User: How does this antibody Fv sit on the addiction module toxin RelE?
Target: MNTVVELPEFIKRASKLLDDTERERLIMYLATNPLAGVLLRGTGGIRKLRWKRQNAGKSSGVRVIYYYHDSRYPLFLLTLFGKSEKTNISPAERSILAKLTKILLEEYQQRQ
Starting design: VH: QVQLKQSGPGLVQPSQSLSITCTVSGFPLNDYGVHWVRQSPGKGLEWLGVILLSGLTDYNTPFTSRLSINKDNSKSQVFFKMNSLQSNDTAIYYCARSEGTLDGYFDYWGQGTLVTVSA VL: DILLTQSPVILSVSPGERVSFSCRASQSISNYLHWYQQRTNGSPRLLIKYAKTLEDGIPSRFSGSGSGTDFTLSINSVESEDIADYYCQQSYRLPLTFGAGTKLELK

The two are predicted to dock like this:
């Protein structure tokens, strides 16, 4: 089981898009399946996971953006969005995420 | 109530530096990004750069050598500094809020700061 | 850099008419297109995000459509307070870029 850390943006967006039960299921799923998301090329380890909500009244899922380096580090939940908001991760977003992963690793290593 | 309030207008001599303070209220800088955009008759609206909630900065390429953006989260202030101004830097400068790390739209804007670089 | 071309430069309409603003991108930007209103002496105001999503507090007479390279902002019944400049902006690729704007005026 990997440690999962929720960043502030993920917490904010998850409170709007997921109920508490679905949020817990997502966290447990990624804690046991850290490589499940598709690796976003050029980002240094950012992954995108398509997550289907089990709510009967919702037909579309969410896209979960997370960072996983290896088992020595936490899995960082960065953000998520509904399919209707965005269709994919843009080159601008990939560039920003690549810079963010470097900062996350450096800060975590300093605390060890 | 979300507000971004900018320091007042400035007259700048050629090759001098420009400093603008954007003071925000109604939201914590820890949770939102702040972008800088300028508007001039010749070039219209032009994105200059961003400081994200994490403190990460990114600058439009022509400005990387002379622009720095910093912030103080505890004072709710963002600091814009641009060096080596020339007459074509005359514009209205705005600070503007983005909602998240990956959001590139600006939901609230400062009132703008008119900056005139003398000829 | 992604070029956004707005047309026409000026739209002249009567109150109550439907109006549409065009924005064309030099390459596909998916739905990463946002619309702003700017009144004389005012700051830009976000109207539409991600091509179609109306920002909270914006009147329902505003709507957005399109994806890829061709985008449209529409006002279904123009009011006098809608007299302003309108700008599109893309966030698909850095640097973020804006169109040159379309001026809306009354006949």
């Amino acid at each position: 089981m990997n440690t999962v850390v929720e960043l502030p943006e993920f917490i904010k967006r998850a409170s709007k898009l997921l109920d508490d039960t679905e949020r817990e299921r997502l966290i447990m799923y990624l804690a046991t399946n850290p490589l499940a998301g598709v690796l976003l090329r050029g980002t240094g380890g950012i992954r995108k996971l398509r997550w289907k909500r089990q709510n009967a009244g919702k037909s579309s899922g969410v896209r979960v953006i997370y960072y996983y380096h290896d088992s020595r580090y936490p899995l960082f939940l960065l953000t998520l969005f509904g399919k209707s908001e965005k269709t994919n991760i843009s080159p601008a977003e990939r560039s920003i995420l690549a810079k963010l992963t470097k900062i996350l690793l450096e800060e975590y290593q300093q605390r060890q | 109530q979300v507000q971004l309030k900018q320091s007042g207008p400035g007259l700048v001599q050629p090759s001098q530096s420009l400093s603008i303070t954007c003071t925000v209220s109604g939201f914590p800088l820890n949770d939102y990004g702040v972008h800088w955009v300028r508007q001039s008759p010749g070039k219209g609206l032009e994105w200059l750069g961003v400081i994200l909630l994490s403190g990460l900065t990114d600058y439009n390429t022509p400005f990387t050598s002379r622009l720095s953006i910093n912030k103080d989260n505890s004072k709710s202030q963002v600091f814009f500094k641009m060096n080596s101004l020339q007459s074509n830097d005359t514009a209205i400068y705005y600070c503007a809020r983005s909602e998240g790390t990956l959001d590139g739209y600006f939901d609230y804007w400062g009132q703008g700061t008119l900056v005139t670089v003398s000829a | 850099d992604i070029l956004l071309t707005q047309s026409p430069v000026i739209l002249s309409v009567s109150p109550g008419e439907r109006v549409s603003f065009s924005c064309r991108a030099s390459q596909s930007i998916s739905n990463y297109l946002h619309w702003y209103q700017q009144r004389t002496n005012g700051s830009p105001r976000l109207l539409i995000k991600y091509a179609k999503t109306l920002e909270d507090g914006i009147p329902s007479r505003f709507s957005g459509s399109g994806s890829g390279t061709d985008f449209t902002l529409s006002i279904n019944s123009v009011e006098s307070e809608d007299i302003a400049d309108y700008y599109c902006q893309q966030s698909y690729r850095l640097p973020l870029t804006f169109g040159a704007g379309t001026k809306l005026e009354l006949k």

Reply: All structures and outcomes here are computed, not measured. Numbering runs sequentially along each chain, and binder residues are marked VH or VL.

VH CDR-H3 reaches the target helix bearing Glu9, Lys12, Arg13 and Lys16, while VH Leu102 rests against target Thr79, Glu93 and Leu97. CDR-H2 meets another helix at Lys99 and Ile103. VL covers the target's Glu85 to Ser90 loop and the start of that second helix.

User: What does VH Leu56Lys do in CDR-H2?

Reply: It is predicted to bind far more weakly. Leucine lies against target Lys99 and Ile103, whereas lysine keeps only Ile103. A positive charge probably suits neither the nearby Lys99 nor this greasy patch.

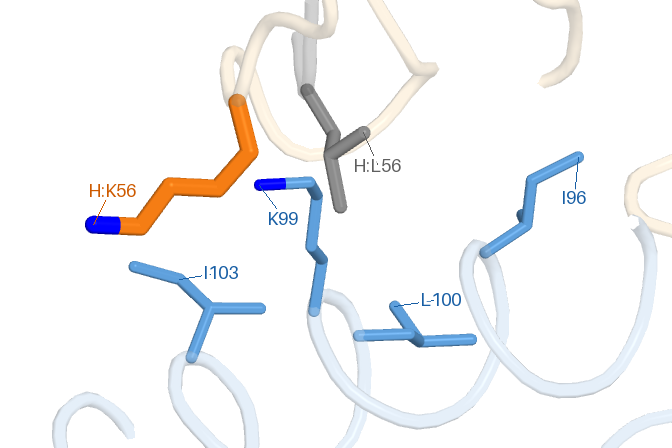
VH Leu56Lys near target Lys99 and Ile103, with the old side chain gray, the new one orange and target residues blue. Dashes in these pictures mark polar contacts in a single prediction; some don't hold up in repeat predictions, and the text doesn't count them.

User: And VH Asp103Gln, in CDR-H3?

Reply: It comes out ahead in the prediction and becomes the working design. Aspartate pairs with target Arg13 but sits close to the negative Glu9. Glutamine holds no steady contact here, so relief of that repulsion may outweigh the lost salt bridge. VH Asp31 also gains a salt bridge to target Lys12.

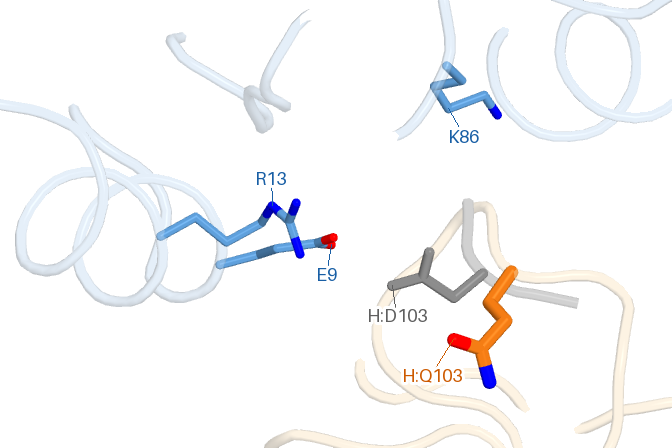
VH Asp103Gln with target Glu9, Arg13 and Lys86.

User: What about VH Gly100Glu and Leu102Met in CDR-H3, with VL Tyr50Glu in CDR-L2?

Reply: Together they come out behind in the prediction. VH Glu100 bridges to target Arg13 but approaches the like-charged Glu85. Methionine trades leucine's contact with target Leu97 for Ile96, and VL Glu50 loses tyrosine's faint touch on the target loop. No single change can be blamed.

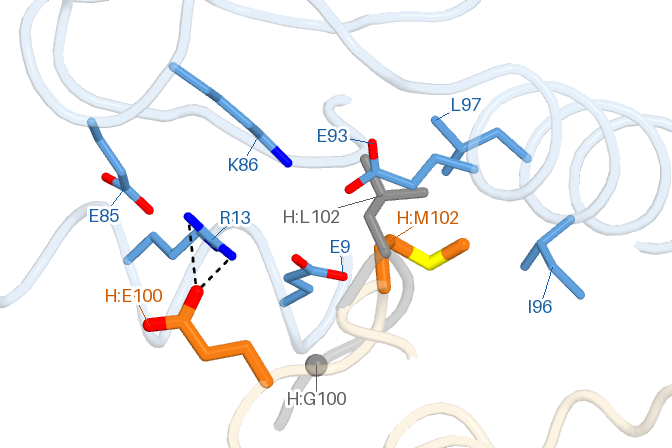
VH Leu102Met and Gly100Glu with target Arg13, Glu85, Glu93, Ile96 and Leu97.

User: How do VH Leu56Trp and Gly100Lys fare with VL Arg93Trp, in CDR-L3?

Reply: The combination is predicted to be very damaging. The original residues touch target Lys99 and Ile103, graze Glu9 and rest on Pro91, respectively. The new design cannot be placed reliably, so there are no contacts to explain the loss.

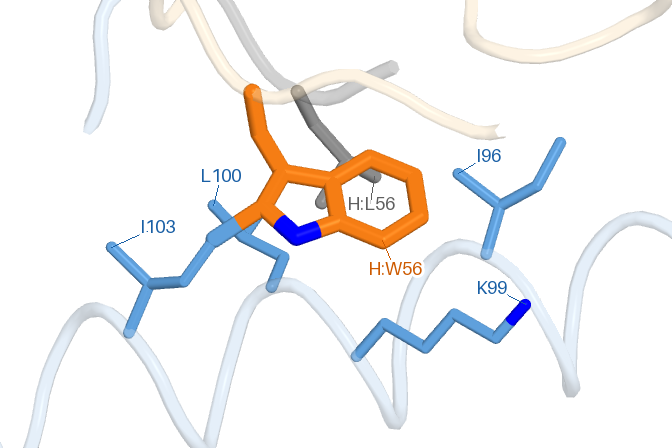
VH Leu56Trp with target Ile96, Lys99, Leu100 and Ile103.

User: What happens with VL Leu94Phe, in CDR-L3?

Reply: It is predicted to be tolerated, with no clear gain, so the working design stands. Either hydrophobic side chain covers target Ala92 and Ile96.

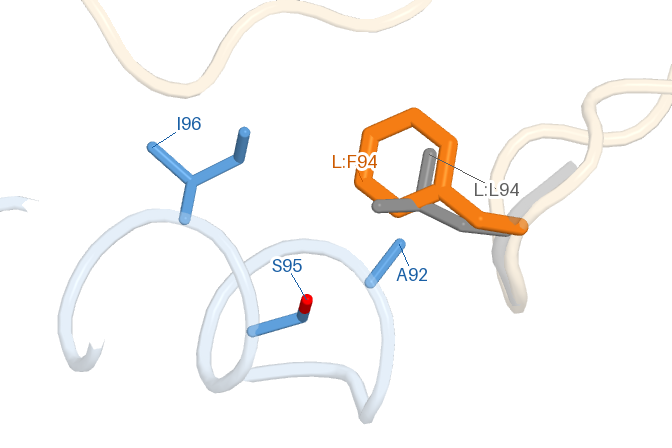
VL Leu94Phe with target Ala92, Ser95 and Ile96.

User: And VL Asn31Asp, in CDR-L1?

Reply: Predicted binding is about the same, and the change is not kept. In this background neither residue steadily touches the target, which may be why the charge matters little.

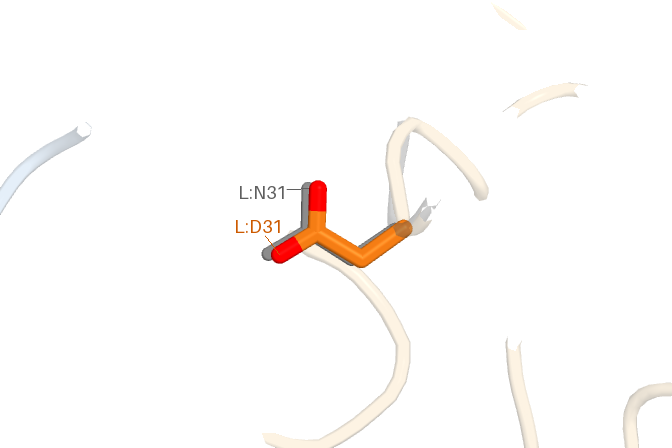
VL Asn31Asp, with no target residue close enough to draw.

User: What does VH Asp31Tyr do in CDR-H1?

Reply: This design is predicted to bind more weakly. Tyrosine reaches target Pro8 but gives up aspartate's salt bridge to Lys12. A new hydrogen bond from VH Tyr32 to that lysine apparently does not compensate.

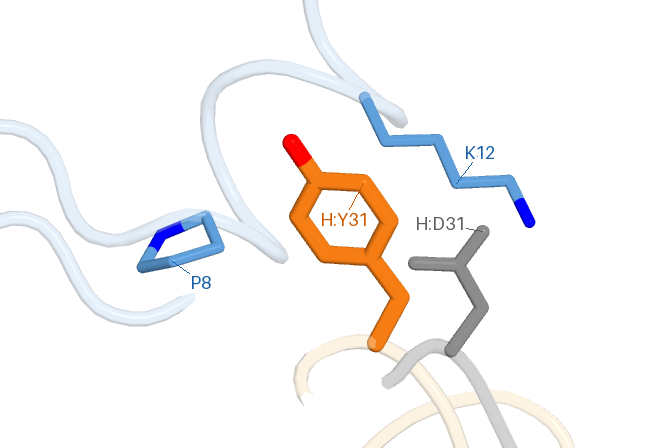
VH Asp31Tyr with target Pro8 and Lys12.

User: How about VH Leu56Glu?

Reply: It comes out far behind in the prediction, with no trustworthy binding arrangement. Glutamate could in principle pair with target Lys99, but losing leucine's nonpolar contact with Lys99 and Ile103 probably matters more.

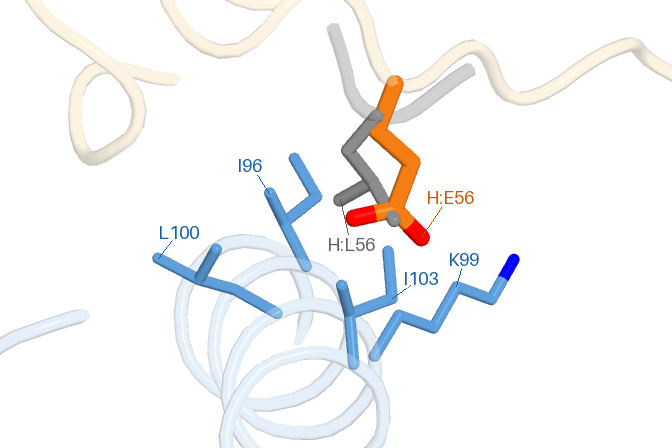
VH Leu56Glu with target Lys99, Leu100 and Ile103.

User: And VL Tyr32Thr, in CDR-L1?

Reply: The change is predicted to be damaging. Tyrosine lies against target Ser90 and Glu93, hydrogen bonding to Glu93 and the Asn88 backbone. Threonine keeps none of this, probably because it is too short.

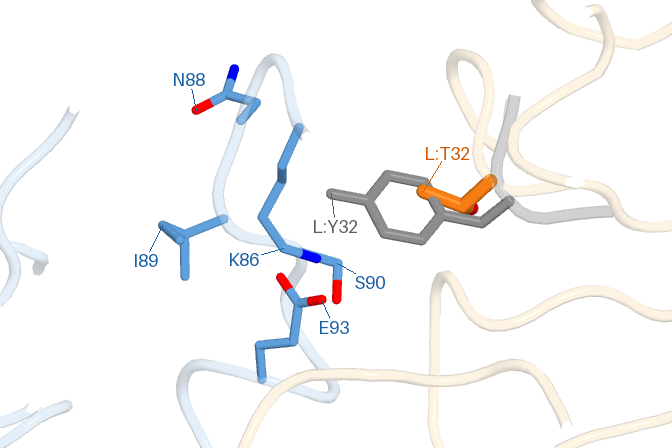
VL Tyr32Thr with target Asn88, Ser90 and Glu93.

User: What about VH Leu56Ser?

Reply: Much weaker binding is predicted. Serine only brushes target Lys99 and Ile103, and the salt bridge from VH Asp31 to target Lys12 disappears. Since an uncharged replacement also fares badly, leucine's hydrophobic bulk seems to be what counts.

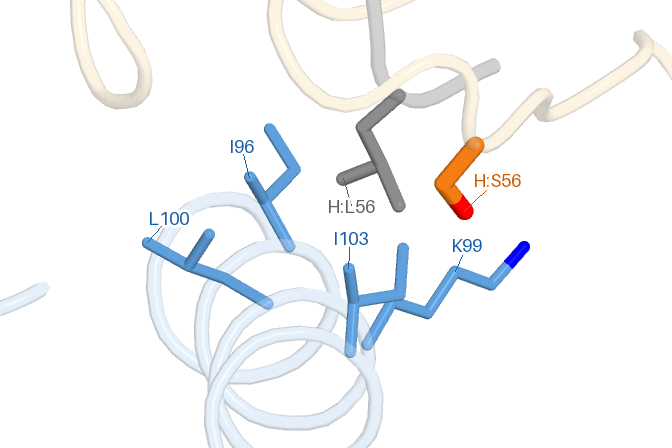
VH Leu56Ser with target Lys99, Leu100 and Ile103.

User: How does VH Gly100Arg fare?

Reply: It falls far behind in the prediction. Where glycine just grazes target Glu9, arginine bridges to Glu85 but nears the positive Arg13. This mirrors glutamate here: either charge finds both a partner and a repelling neighbour. Losing glycine's flexibility may also hurt.

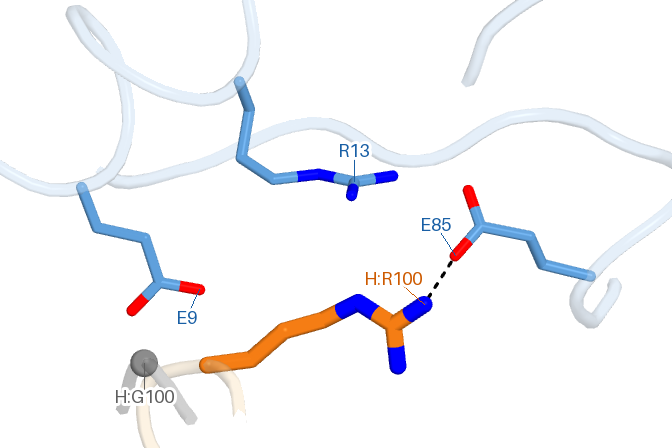
VH Gly100Arg with target Glu9, Arg13 and Glu85.

User: And VH Asp58Tyr, in CDR-H2?

Reply: It is predicted to bind more weakly. Tyrosine still touches target Ile96 and lies along Lys99, but cannot form aspartate's salt bridge to that lysine. The charge pairing looks more valuable than the ring.

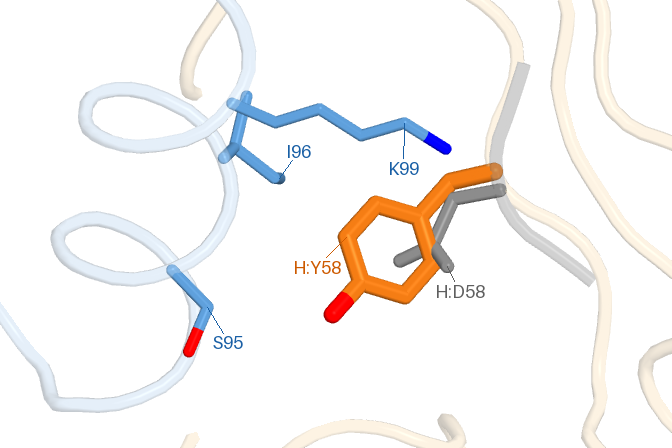
VH Asp58Tyr with target Ser95, Ile96 and Lys99.

User: What if VL Tyr32Phe comes with Tyr92Asp and Leu94Phe in CDR-L3?

Reply: The set comes out level in the prediction and is not carried forward. VL Phe32 loses tyrosine's hydrogen bonds but lies against target Asn88 and Ser90. VL Asp92 gives up packing against target Ser90 while keeping Pro91 and the backbone bond to Ala92. VL Phe94 covers the same residues as leucine.

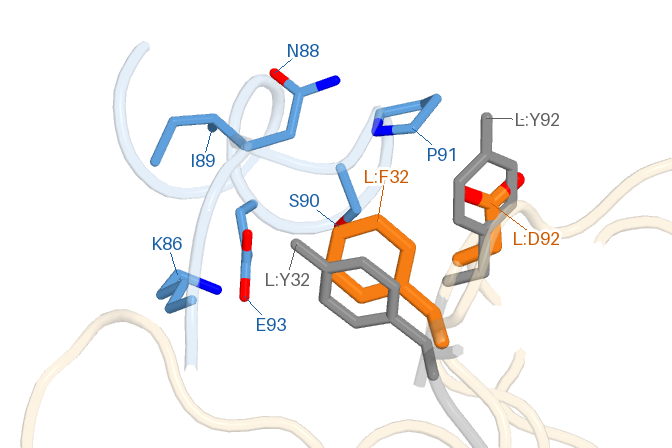
VL Tyr32Phe and Tyr92Asp with target Asn88, Ser90, Pro91 and Glu93.

User: What about VH Leu56Ile and Gly104Leu, with VL Tyr32Phe?

Reply: This combination is predicted to be advantageous and becomes the working design. VH Ile56 keeps target Lys99 and Ile103 and adds Leu100. In CDR-H3, VH Leu104 reaches target Ile96, where glycine has no steady contact. VL Phe32 sheds tyrosine's hydrogen bonds and rests on target Lys86 and Ser90. Fuller hydrophobic coverage plausibly helps, though no change can be credited alone.

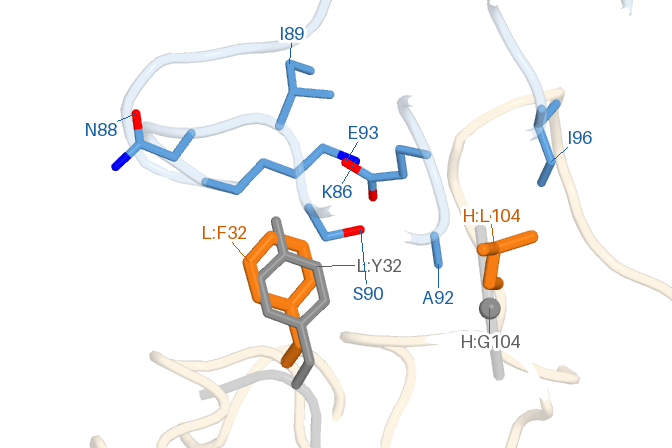
VL Tyr32Phe and VH Gly104Leu with target Lys86, Ser90, Glu93 and Ile96.

User: And VH Ser54Tyr and Asp58Glu in CDR-H2, with VL Tyr92Asp?

Reply: Predicted binding barely changes, so the working design stays. Serine only skims target Leu100, while VH Tyr54 contacts Leu7, Pro8 and Leu100. VH Glu58 preserves the bridge to target Lys99. VL Asp92 keeps its backbone bonds but loses packing against target Ser90 and Pro91, and VH Asp31 loses its salt bridge. Gains and losses may cancel.

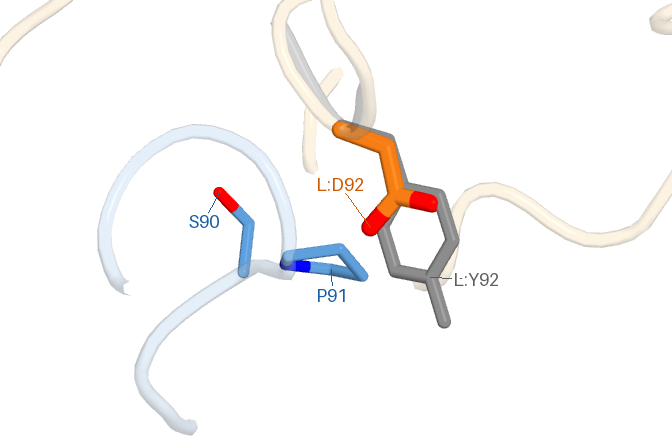
VL Tyr92Asp with target Ser90 and Pro91.

User: What does VL Leu94Phe do in this background?

Reply: It again comes out even in the prediction and is not kept. Leucine now touches only target Ala92, and phenylalanine adds Ile96 without evident benefit.

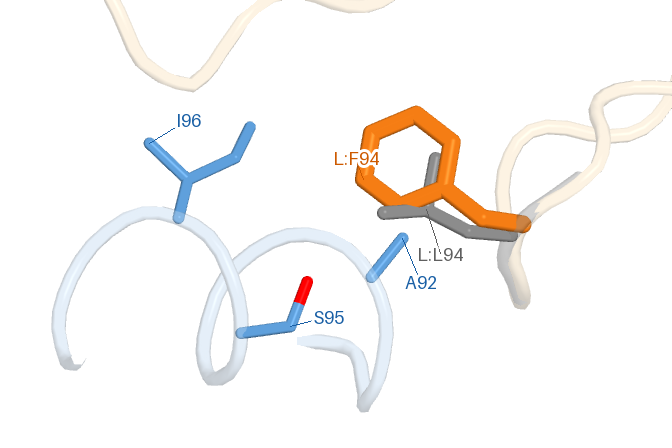
VL Leu94Phe with target Ala92, Ser95 and Ile96.

User: Which design is best overall?

Reply: The one carrying VH Leu56Ile, Asp103Gln and Gly104Leu with VL Tyr32Phe. It is predicted to bind far more tightly than the start, with a confidently modelled interface in which VH Gln103 hydrogen bonds to target Glu85.
Final design: VH: QVQLKQSGPGLVQPSQSLSITCTVSGFPLNDYGVHWVRQSPGKGLEWLGVILLSGITDYNTPFTSRLSINKDNSKSQVFFKMNSLQSNDTAIYYCARSEGTLQLYFDYWGQGTLVTVSA VL: DILLTQSPVILSVSPGERVSFSCRASQSISNFLHWYQQRTNGSPRLLIKYAKTLEDGIPSRFSGSGSGTDFTLSINSVESEDIADYYCQQSYRLPLTFGAGTKLELK

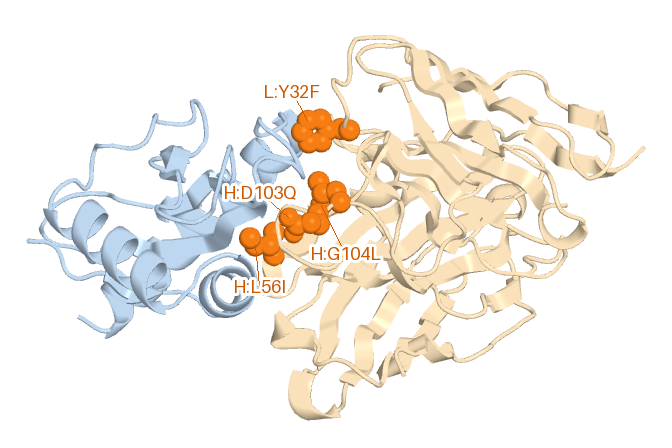
The final complex, with the target pale blue, the binder pale orange and side chains that differ from the start as orange spheres.

User: What does this target want from a binder?

Reply: The predictions favor hydrophobic cover for the target helix bearing Ile96, Leu97, Leu100 and Ile103: leucine or isoleucine at VH 56, with leucines at VH 102 and 104 in the best design. They favor acidic residues at VH 31 and 58, facing target Lys12 and Lys99, and an aromatic ring at VL 32 against the target loop. VH Thr101 hydrogen bonds to target Glu9 and the VL 92 backbone to target Ala92, while VL 94 accepts leucine or phenylalanine.

Where target Glu9, Arg13 and Glu85 mix their charges, the predictions favor glycine at VH 100 and neutral glutamine at VH 103. They argue against charge at those positions, charged or small polar residues at VH 56, a short side chain at VL 32, and trading either lysine salt bridge for a ring.